Q: The target is a bacterial head-tail adaptor protein, or possibly one domain of it: MKSRFSRYNDGMLYVCEQRQQDTDFSAVKNARSMKDLNKILKLAYEERSKRDEDIQFAESIGRSLSMKVKTRSNEKVDSTKKITIGDKLYSIINIDHDRTAKEMYLYLEEERTIK

The starting nanobody, numbered sequentially along its chain, is: QVQLQESGGGLVQPGGSLRLSCAASGSGAIIINMGWYRQVPGKERELVATINILGSTQFADSARGRFTISRGNAKNTVYLQMNNLKPEDTAVYYCWSYASSRRLENTWGQGTQVTVSS

A model of the two together, with the target as the first chain:
Amino acid sequence: MKSRFSRYNDGMLYVCEQRQQDTDFSAVKNARSMKDLNKILKLAYEERSKRDEDIQFAESIGRSLSMKVKTRSNEKVDSTKKITIGDKLYSIINIDHDRTAKEMYLYLEEERTIK
Amino acid sequence: QVQLQESGGGLVQPGGSLRLSCAASGSGAIIINMGWYRQVPGKERELVATINILGSTQFADSARGRFTISRGNAKNTVYLQMNNLKPEDTAVYYCWSYASSRRLENTWGQGTQVTVSS
Repeated sequence: MKSRFSRYNDGMLYVCEQRQQDTDFSAVKNARSMKDLNKILKLAYEERSKRDEDIQFAESIGRSLSMKVKTRSNEKVDSTKKITIGDKLYSIINIDHDRTAKEMYLYLEEERTIK
Repeated sequence: QVQLQESGGGLVQPGGSLRLSCAASGSGAIIINMGWYRQVPGKERELVATINILGSTQFADSARGRFTISRGNAKNTVYLQMNNLKPEDTAVYYCWSYASSRRLENTWGQGTQVTVSS
């Protein structure tokens, strides 16, 4: 079992979805303020260093890796969700689960600042 | 834009198997991630399984070990093999895709009914 005396101490993130949940053709991508987001979950995170292969994967699919974070695993988190940290909105471009450690790594691309 | 066409749903007895298929069509976009979500009336749509362009997978705990997901190398298709089906697997199953264009980050199919009943 992986153990650290201090984990997830870099801040809190919110997992978000669009407030209009019954609209199949829209996504959180057009949110202009925090009130446009349905915050469904709050998770403590720690920021992790981006590896060269992480950056290259993002670039190979036309995206940019802004931030890599580690949190406890939660089944409600998937690529249909967005992430906020402070006033910034992020897309989840990849998730790696460590099932033994019950942790997950979120690979985030910054979209924009949200008021 | 991406269009998703699902197939393979139906009625099956407990312990049985079904294989769902979904084909994505549309111009130009790299499809980063594809998969399946399901919804029971009165409940939120929930993850079942996804597979990204590198072959990495994510499963709901309820599906792990019973379901497998695969993706055609030369095709924009995704397959969900569902084994040892249980009545609680009864739901509408939706194909989902996540393309590299942000405007196409969440495309949903029309849904296919899976019913597990004796």

A: All structures and binding changes here are a computational model's predictions, not observations.

Q: What happens with aspartate in place of the binder's Trp96 and arginine in place of Glu105, both in CDR3?

A: This mutant is expected to be a far weaker binder, and the starting design remains the parent. Trp96 rests against the target's Ser79 and Thr80, while Glu105 forms salt bridges with its Arg63 and Lys82. The mutant has no reliable docking position. Reversing a charge beside positive partners could cause repulsion, but either mutation may be responsible.

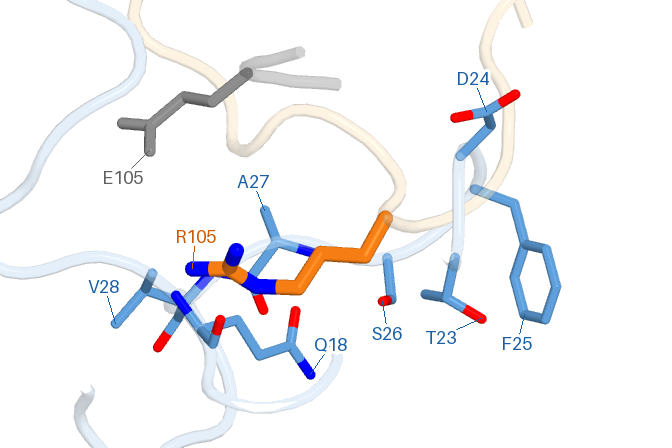
Arginine in place of Glu105, overlaid on the parent's pose near target Asp24 and Phe25, with the old side chain gray, the new one orange and target residues blue. Here and below, any dashes link polar atoms that lie close in one sampled model; the discussion ignores those that don't recur across predictions.

Q: What about histidine in place of Asn106, in CDR3?

A: Predicted binding is about the same, so the parent stays. Asn106 only grazes the target's Ala27 and Thr80, whereas histidine settles against Thr80. The binder shifts, gaining a hydrogen bond to the target's Ile61 backbone and losing one to Ser79. The gains and losses seem to cancel.

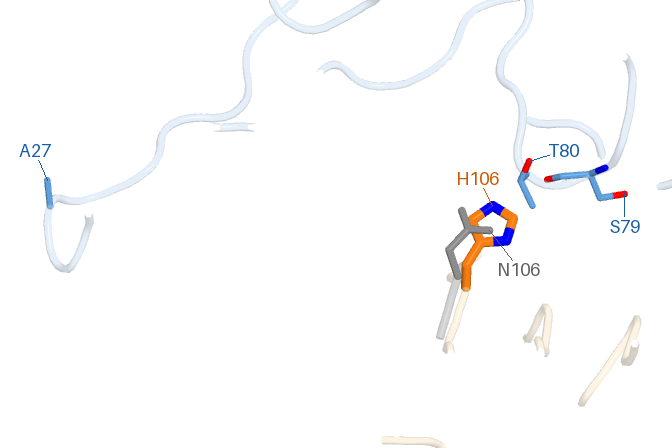
Histidine in place of Asn106, with target Ala27, Ser79 and Thr80.

Q: And glutamine in place of Ile53, in CDR2?

A: The predicted effect is strongly negative, and the mutation is dropped. Ile53 lies against Phe57 on a target helix, and with glutamine no dependable complex emerges. A polar amide is probably a poor substitute for a branched hydrocarbon against that aromatic ring.

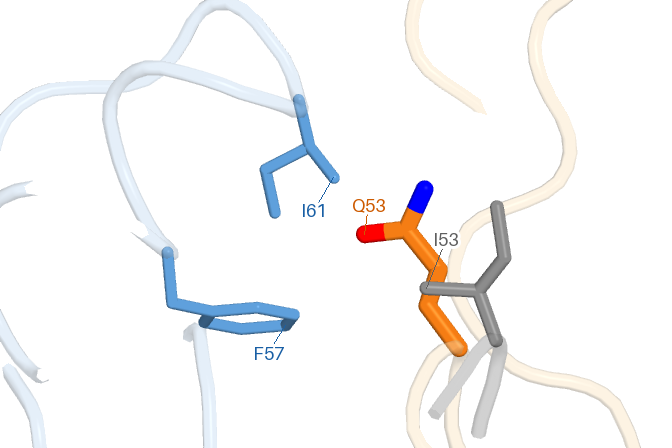
Glutamine in place of Ile53, overlaid on the parent's pose beside target Phe57 and Ile61.

Q: How does phenylalanine in place of the neighboring Leu54 fare?

A: It is expected to help, and this mutant becomes the parent. Both side chains contact the target's Phe57, but a ring may offer it a broader nonpolar surface. The binder also repositions: its Ser100 gains hydrogen bonds to the target's Arg63 and Ile61 backbone, while bonds to Ser79, Asn94 and Glu75 disappear. The benefit may therefore extend beyond the ring itself.

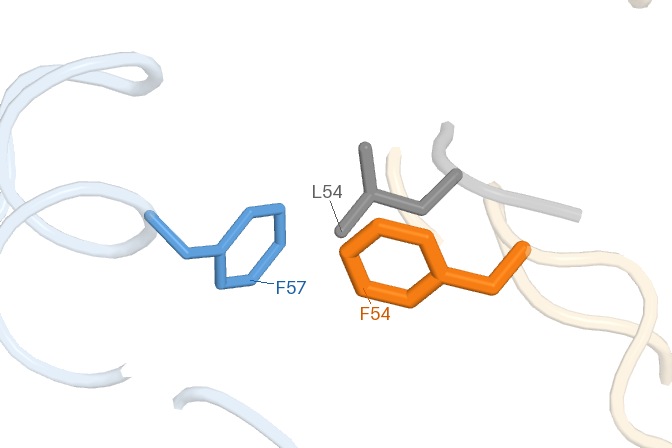
Phenylalanine in place of Leu54, beside target Phe57.

Q: What about glycine in place of Ile53, with isoleucine in place of Ser101 in CDR3?

A: Together they are expected to hurt badly, so neither is kept. Glycine makes a backbone hydrogen bond to the target's Asn94 but gives up the contact with Phe57. Position 101 hardly reaches the target's Arg63 with either residue. The mutations are not separated here, though the glutamine result also suggests that position 53 needs a hydrophobic side chain.

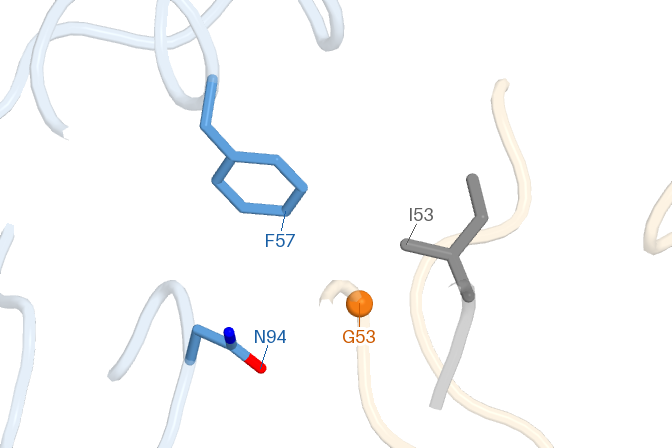
Glycine in place of Ile53, with target Phe57 and Asn94.

Q: What does isoleucine in place of Leu104, in CDR3, do?

A: A much weaker binder is expected, and the parent is unchanged. Leucine nestles against the target's Arg63, Ser91 and Ile93, while isoleucine retains only Arg63. The two are isomers, but isoleucine branches closer to the backbone, which may keep it from reaching the target strand. Shape seems to matter as well as hydrophobicity.

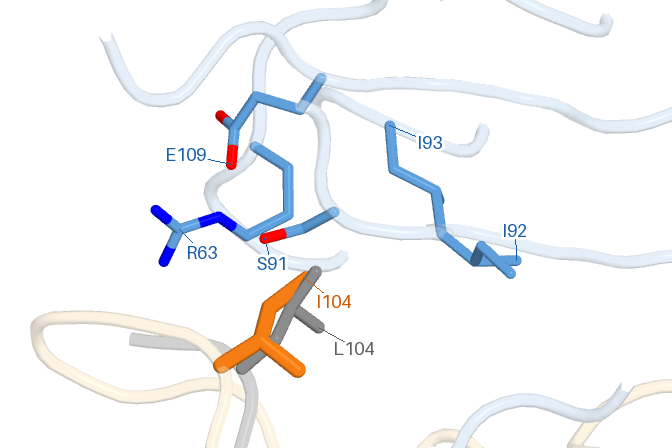
Isoleucine in place of Leu104, with target Arg63, Ser91 and Ile93.

Q: And histidine in place of Trp96?

A: The predicted effect is positive, making this the new parent. Tryptophan presses on the target's Ser79 and Thr80, which histidine only brushes. Elsewhere, the binder's Asp61 regains a backbone hydrogen bond to target Glu75, and its Arg64 meets target Arg99. A smaller ring may let the framework settle, although the local contacts do not explain the gain. Smaller is not necessarily enough, given the earlier aspartate-containing mutant.

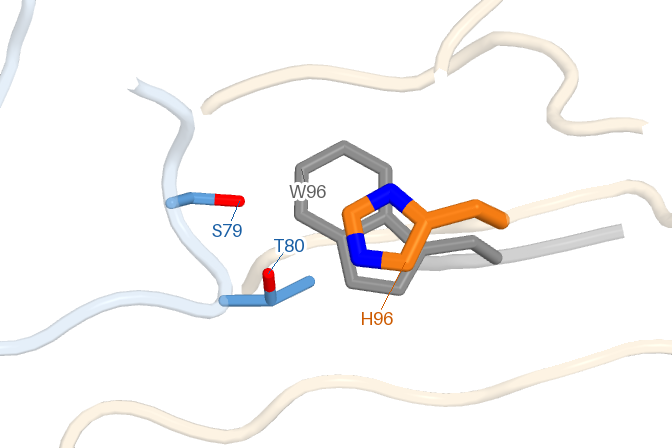
Histidine in place of Trp96, beside target Ser79 and Thr80.

Q: What follows from asparagine in place of Gln58, in CDR2, plus aspartate in place of Asn106?

A: This mutant is expected to bind far more weakly and is set aside. In the parent, Gln58 hydrogen-bonds to the target's His97 and Val77 backbone, and Asn106 now bonds to Ser79. The mutant finds no trustworthy binding arrangement. Asparagine may be too short, or aspartate may put a charge where a hydrogen-bond donor was useful.

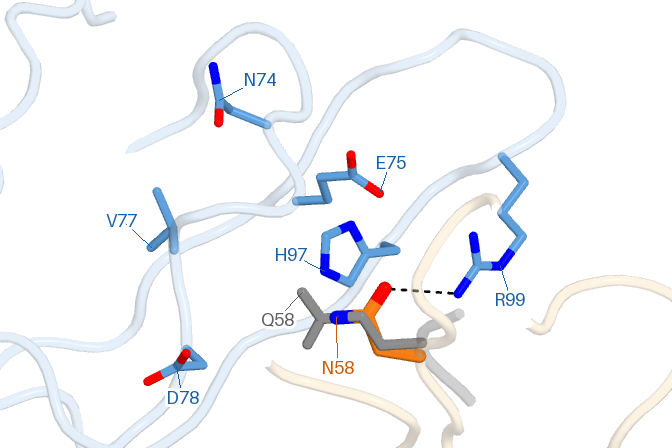
Asparagine in place of Gln58, with target Asn74, Val77 and His97.

Q: What about alanine in place of Tyr98 and tyrosine in place of Arg103, both in CDR3?

A: The pair is expected to hurt greatly, and the parent stands. Tyr98 lies on the target's Ser79 and hydrogen-bonds to the Ile92 backbone. Alanine lacks the ring and hydroxyl to do either. Position 103 stays at the fringe of target Arg63, so losing Tyr98 is the likelier cause, though it is not tested alone.

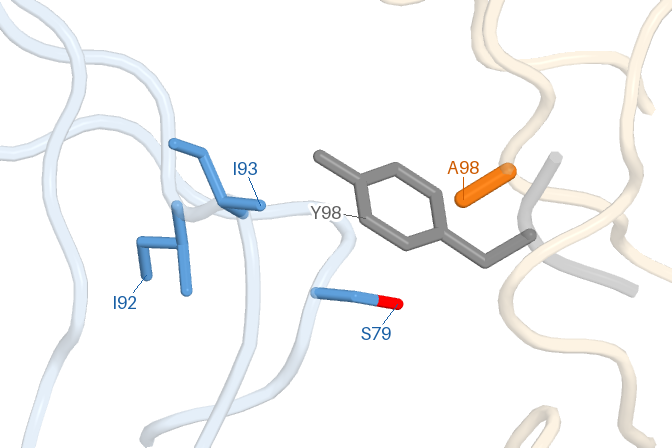
Alanine in place of Tyr98, with target Ser79, Ile92 and Ile93.

Q: And serine in place of Thr57, in CDR2, with asparagine in place of Ser100, in CDR3?

A: The predicted effect is negative, so both are discarded. The binder's position 57 has no lasting target contact either way. Asparagine keeps Ser100's hydrogen bonds to the target's Ile61 and Arg63, but leans on Arg63 instead of Ile61. The binder's Ser101 and Arg102 lose their backbone bonds to Arg63, suggesting that the larger residue displaces the loop.

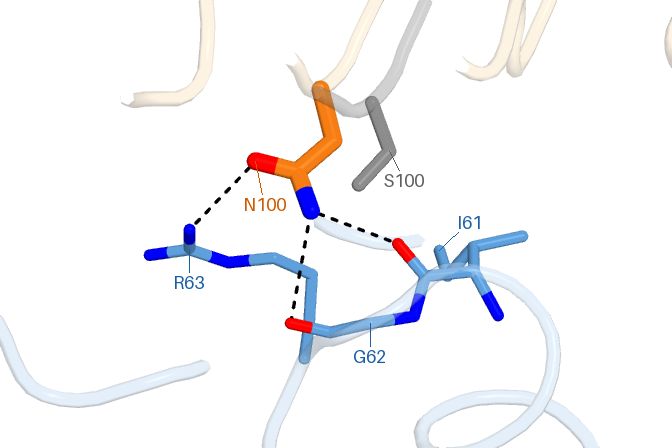
Asparagine in place of Ser100, with target Ile61, Gly62 and Arg63.

Q: How about aspartate in place of Asn33, in CDR1, with glycine in place of Arg102, in CDR3?

A: A stronger binder is expected, and both mutations pass into the parent. Asn33 scarcely meets the target's Ser79, whereas aspartate hydrogen-bonds to it. Glycine preserves the backbone bond to target Arg63 while removing a nearby positive charge. The binder's Asn52 and Ser56 also gain bonds to the target backbone at Ile95 and His97, though Ser100 and Ser101 lose theirs to Arg63. Either mutation could supply the benefit.

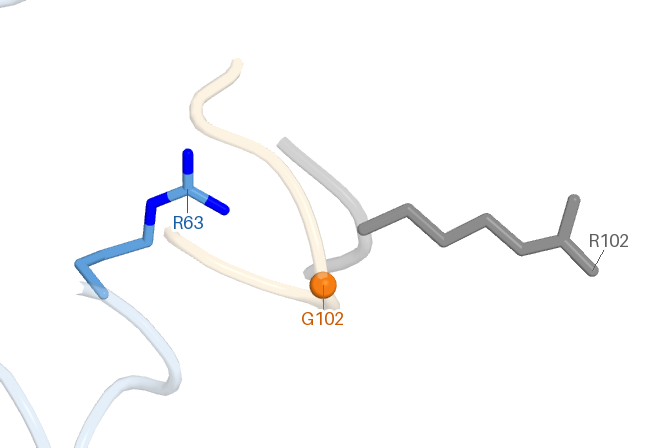
Glycine in place of Arg102, beside target Arg63.

Q: What does methionine in place of Leu104 do?

A: It is expected to hurt, so leucine stays. Both residues rest on the target's Arg63, but the binder's Ser56 loses its bond to target His97, and its Asn106 leaves target Thr80. The local contact offers little explanation. Taken with the isoleucine result, this suggests leucine's particular shape helps seat the loop.

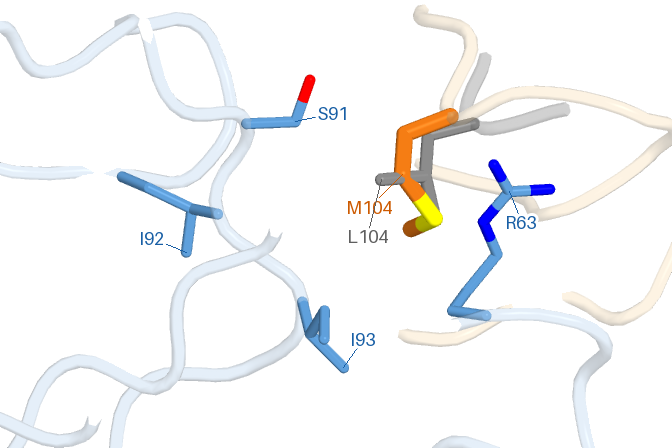
Methionine in place of Leu104, with target Arg63, Ser91 and Ile93.

Q: What about phenylalanine in place of Gln58 and glutamine in place of Arg103?

A: The predicted effect is positive, and this mutant takes over as parent. Gln58 was hydrogen-bonding to the target's His97 and Asn74 backbone. Phenylalanine instead spreads across Asn74, Glu75 and His97, and the binder's Leu47 joins it against Glu75. Even polar residues offer surfaces that a ring can cover. Position 103 remains peripheral, although removing its charge near target Arg63 may contribute.

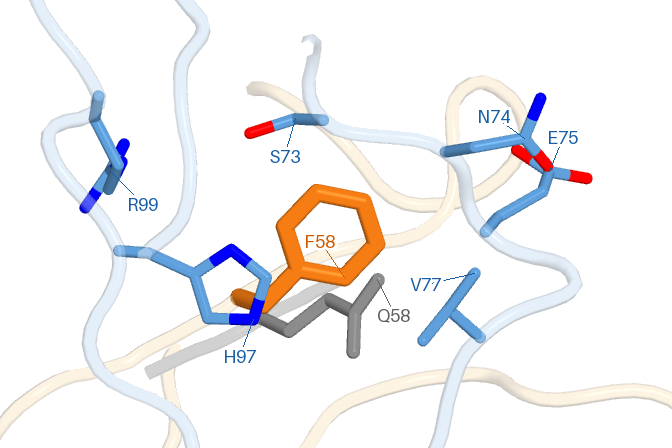
Phenylalanine in place of Gln58, with target Asn74, Glu75 and His97.

Q: And lysine in place of Ser56, in CDR2?

A: This is expected to be a weaker binder and is not adopted. Lysine keeps serine's hydrogen bond to the target's His97 backbone and adds a salt bridge with Asp96. However, the binder's Ile32 and Asn52 lose contacts with target Asn94, and its Leu47 leaves target Glu75. The new charge pair apparently cannot repay the disturbance around it.

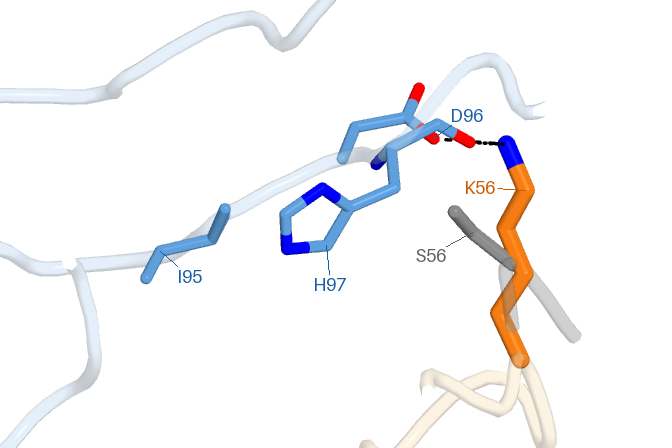
Lysine in place of Ser56, with target Ile95, Asp96 and His97.

Q: What happens with serine in place of Phe58?

A: That is expected to hurt, so the parent keeps phenylalanine. Serine still touches the target's His97 but falls short of Asn74 and Glu75, and the binder's Leu47 also loses Glu75. As the only mutation here, it supports the idea that the ring's broad coverage is valuable.

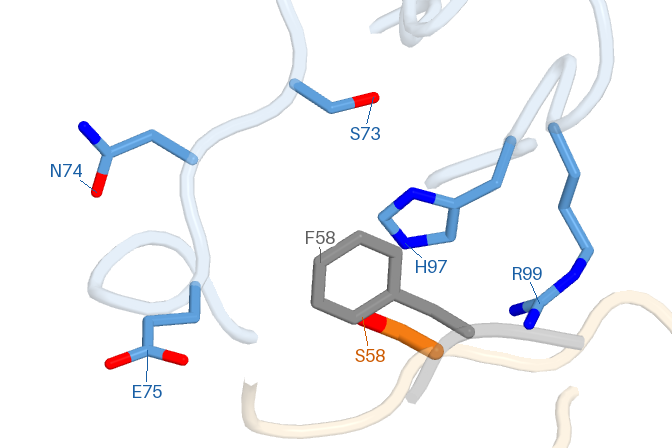
Serine in place of Phe58, with target Asn74, Glu75 and His97.

Q: What about asparagine in place of both Asp33 and Phe58?

A: The predicted effect is sharply negative, and neither is retained. Asn33 loses the hydrogen bond to the target's Ser79. Asn58 bonds to target His97 but leaves Asn74 and Glu75 uncovered, and the binder's Asn52 loses its bond to the Ile95 backbone. The drop exceeds that with serine at 58, which hints at a role for Asp33 without isolating it.

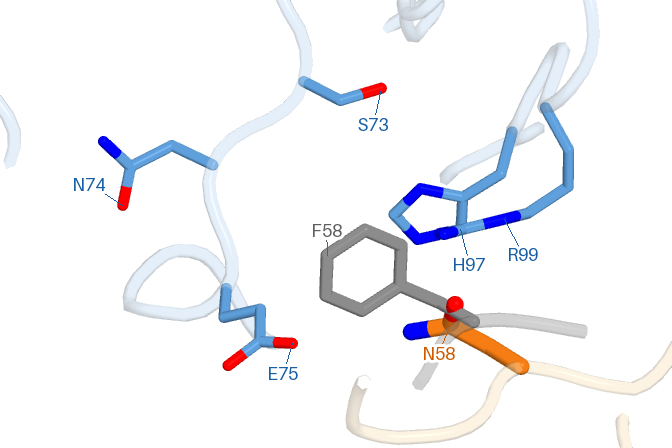
Asparagine in place of Phe58, with target Asn74, Glu75 and His97.

Q: And serine in place of Asn106?

A: No appreciable change is predicted, and the parent stays. Asparagine rests against the target's Thr80, while serine hardly reaches it. Since histidine was also neutral, this contact probably contributes little.

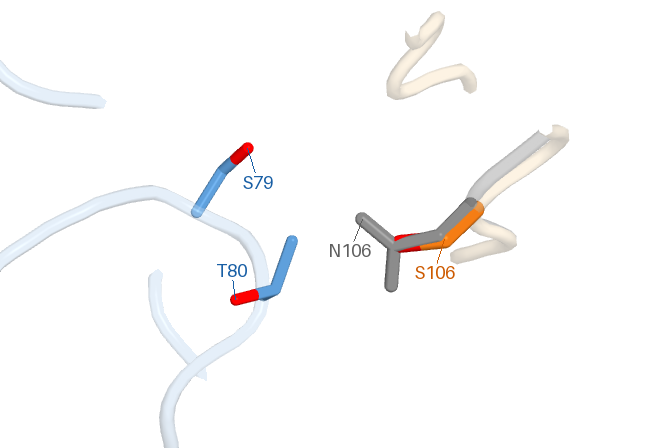
Serine in place of Asn106, with target Ser79 and Thr80.

Q: Which design comes out best overall?

A: The current parent, carrying Asp33, Phe54, Phe58, His96, Gly102 and Gln103, is expected to be a far stronger binder than the start, and its interface is modelled with confidence. Its sequence is: QVQLQESGGGLVQPGGSLRLSCAASGSGAIIIDMGWYRQVPGKERELVATINIFGSTFFADSARGRFTISRGNAKNTVYLQMNNLKPEDTAVYYCHSYASSGQLENTWGQGTQVTVSS

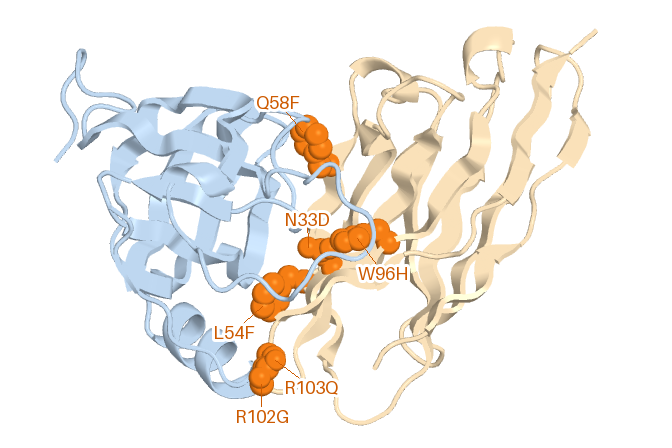
The whole final complex, with the target pale blue, the binder pale orange and side chains that differ from the start as orange spheres.

Q: What does this target want from a binder?

A: The predictions favor hydrophobic cover for the target's helix: binder Ile53 and Phe54 against Phe57, with Ile30 and Ile32 against Ile61. They also favor a broad ring at binder position 58, spanning target Asn74, Glu75 and His97.

Around the target's Ser79 and Thr80, histidine is preferred to tryptophan at binder position 96, and Asp33 probably helps as a hydrogen-bond acceptor. The binder's Tyr98, Asn52 and Ser56 bond to the backbone of the target strand running from Ile92 to His97. Near target Arg63, the predictions favor leucine at 104, probably a small serine at 100, and possibly uncharged residues at 102 and 103. Position 106 tolerates asparagine, histidine or serine.

They argue against glutamine or glycine at 53, short polar residues at 58, lysine at 56 and even close substitutes for Leu104. Removing Tyr98 or reversing the charge of Glu105 also looks risky, although these, like glycine at 53, appear only alongside another mutation.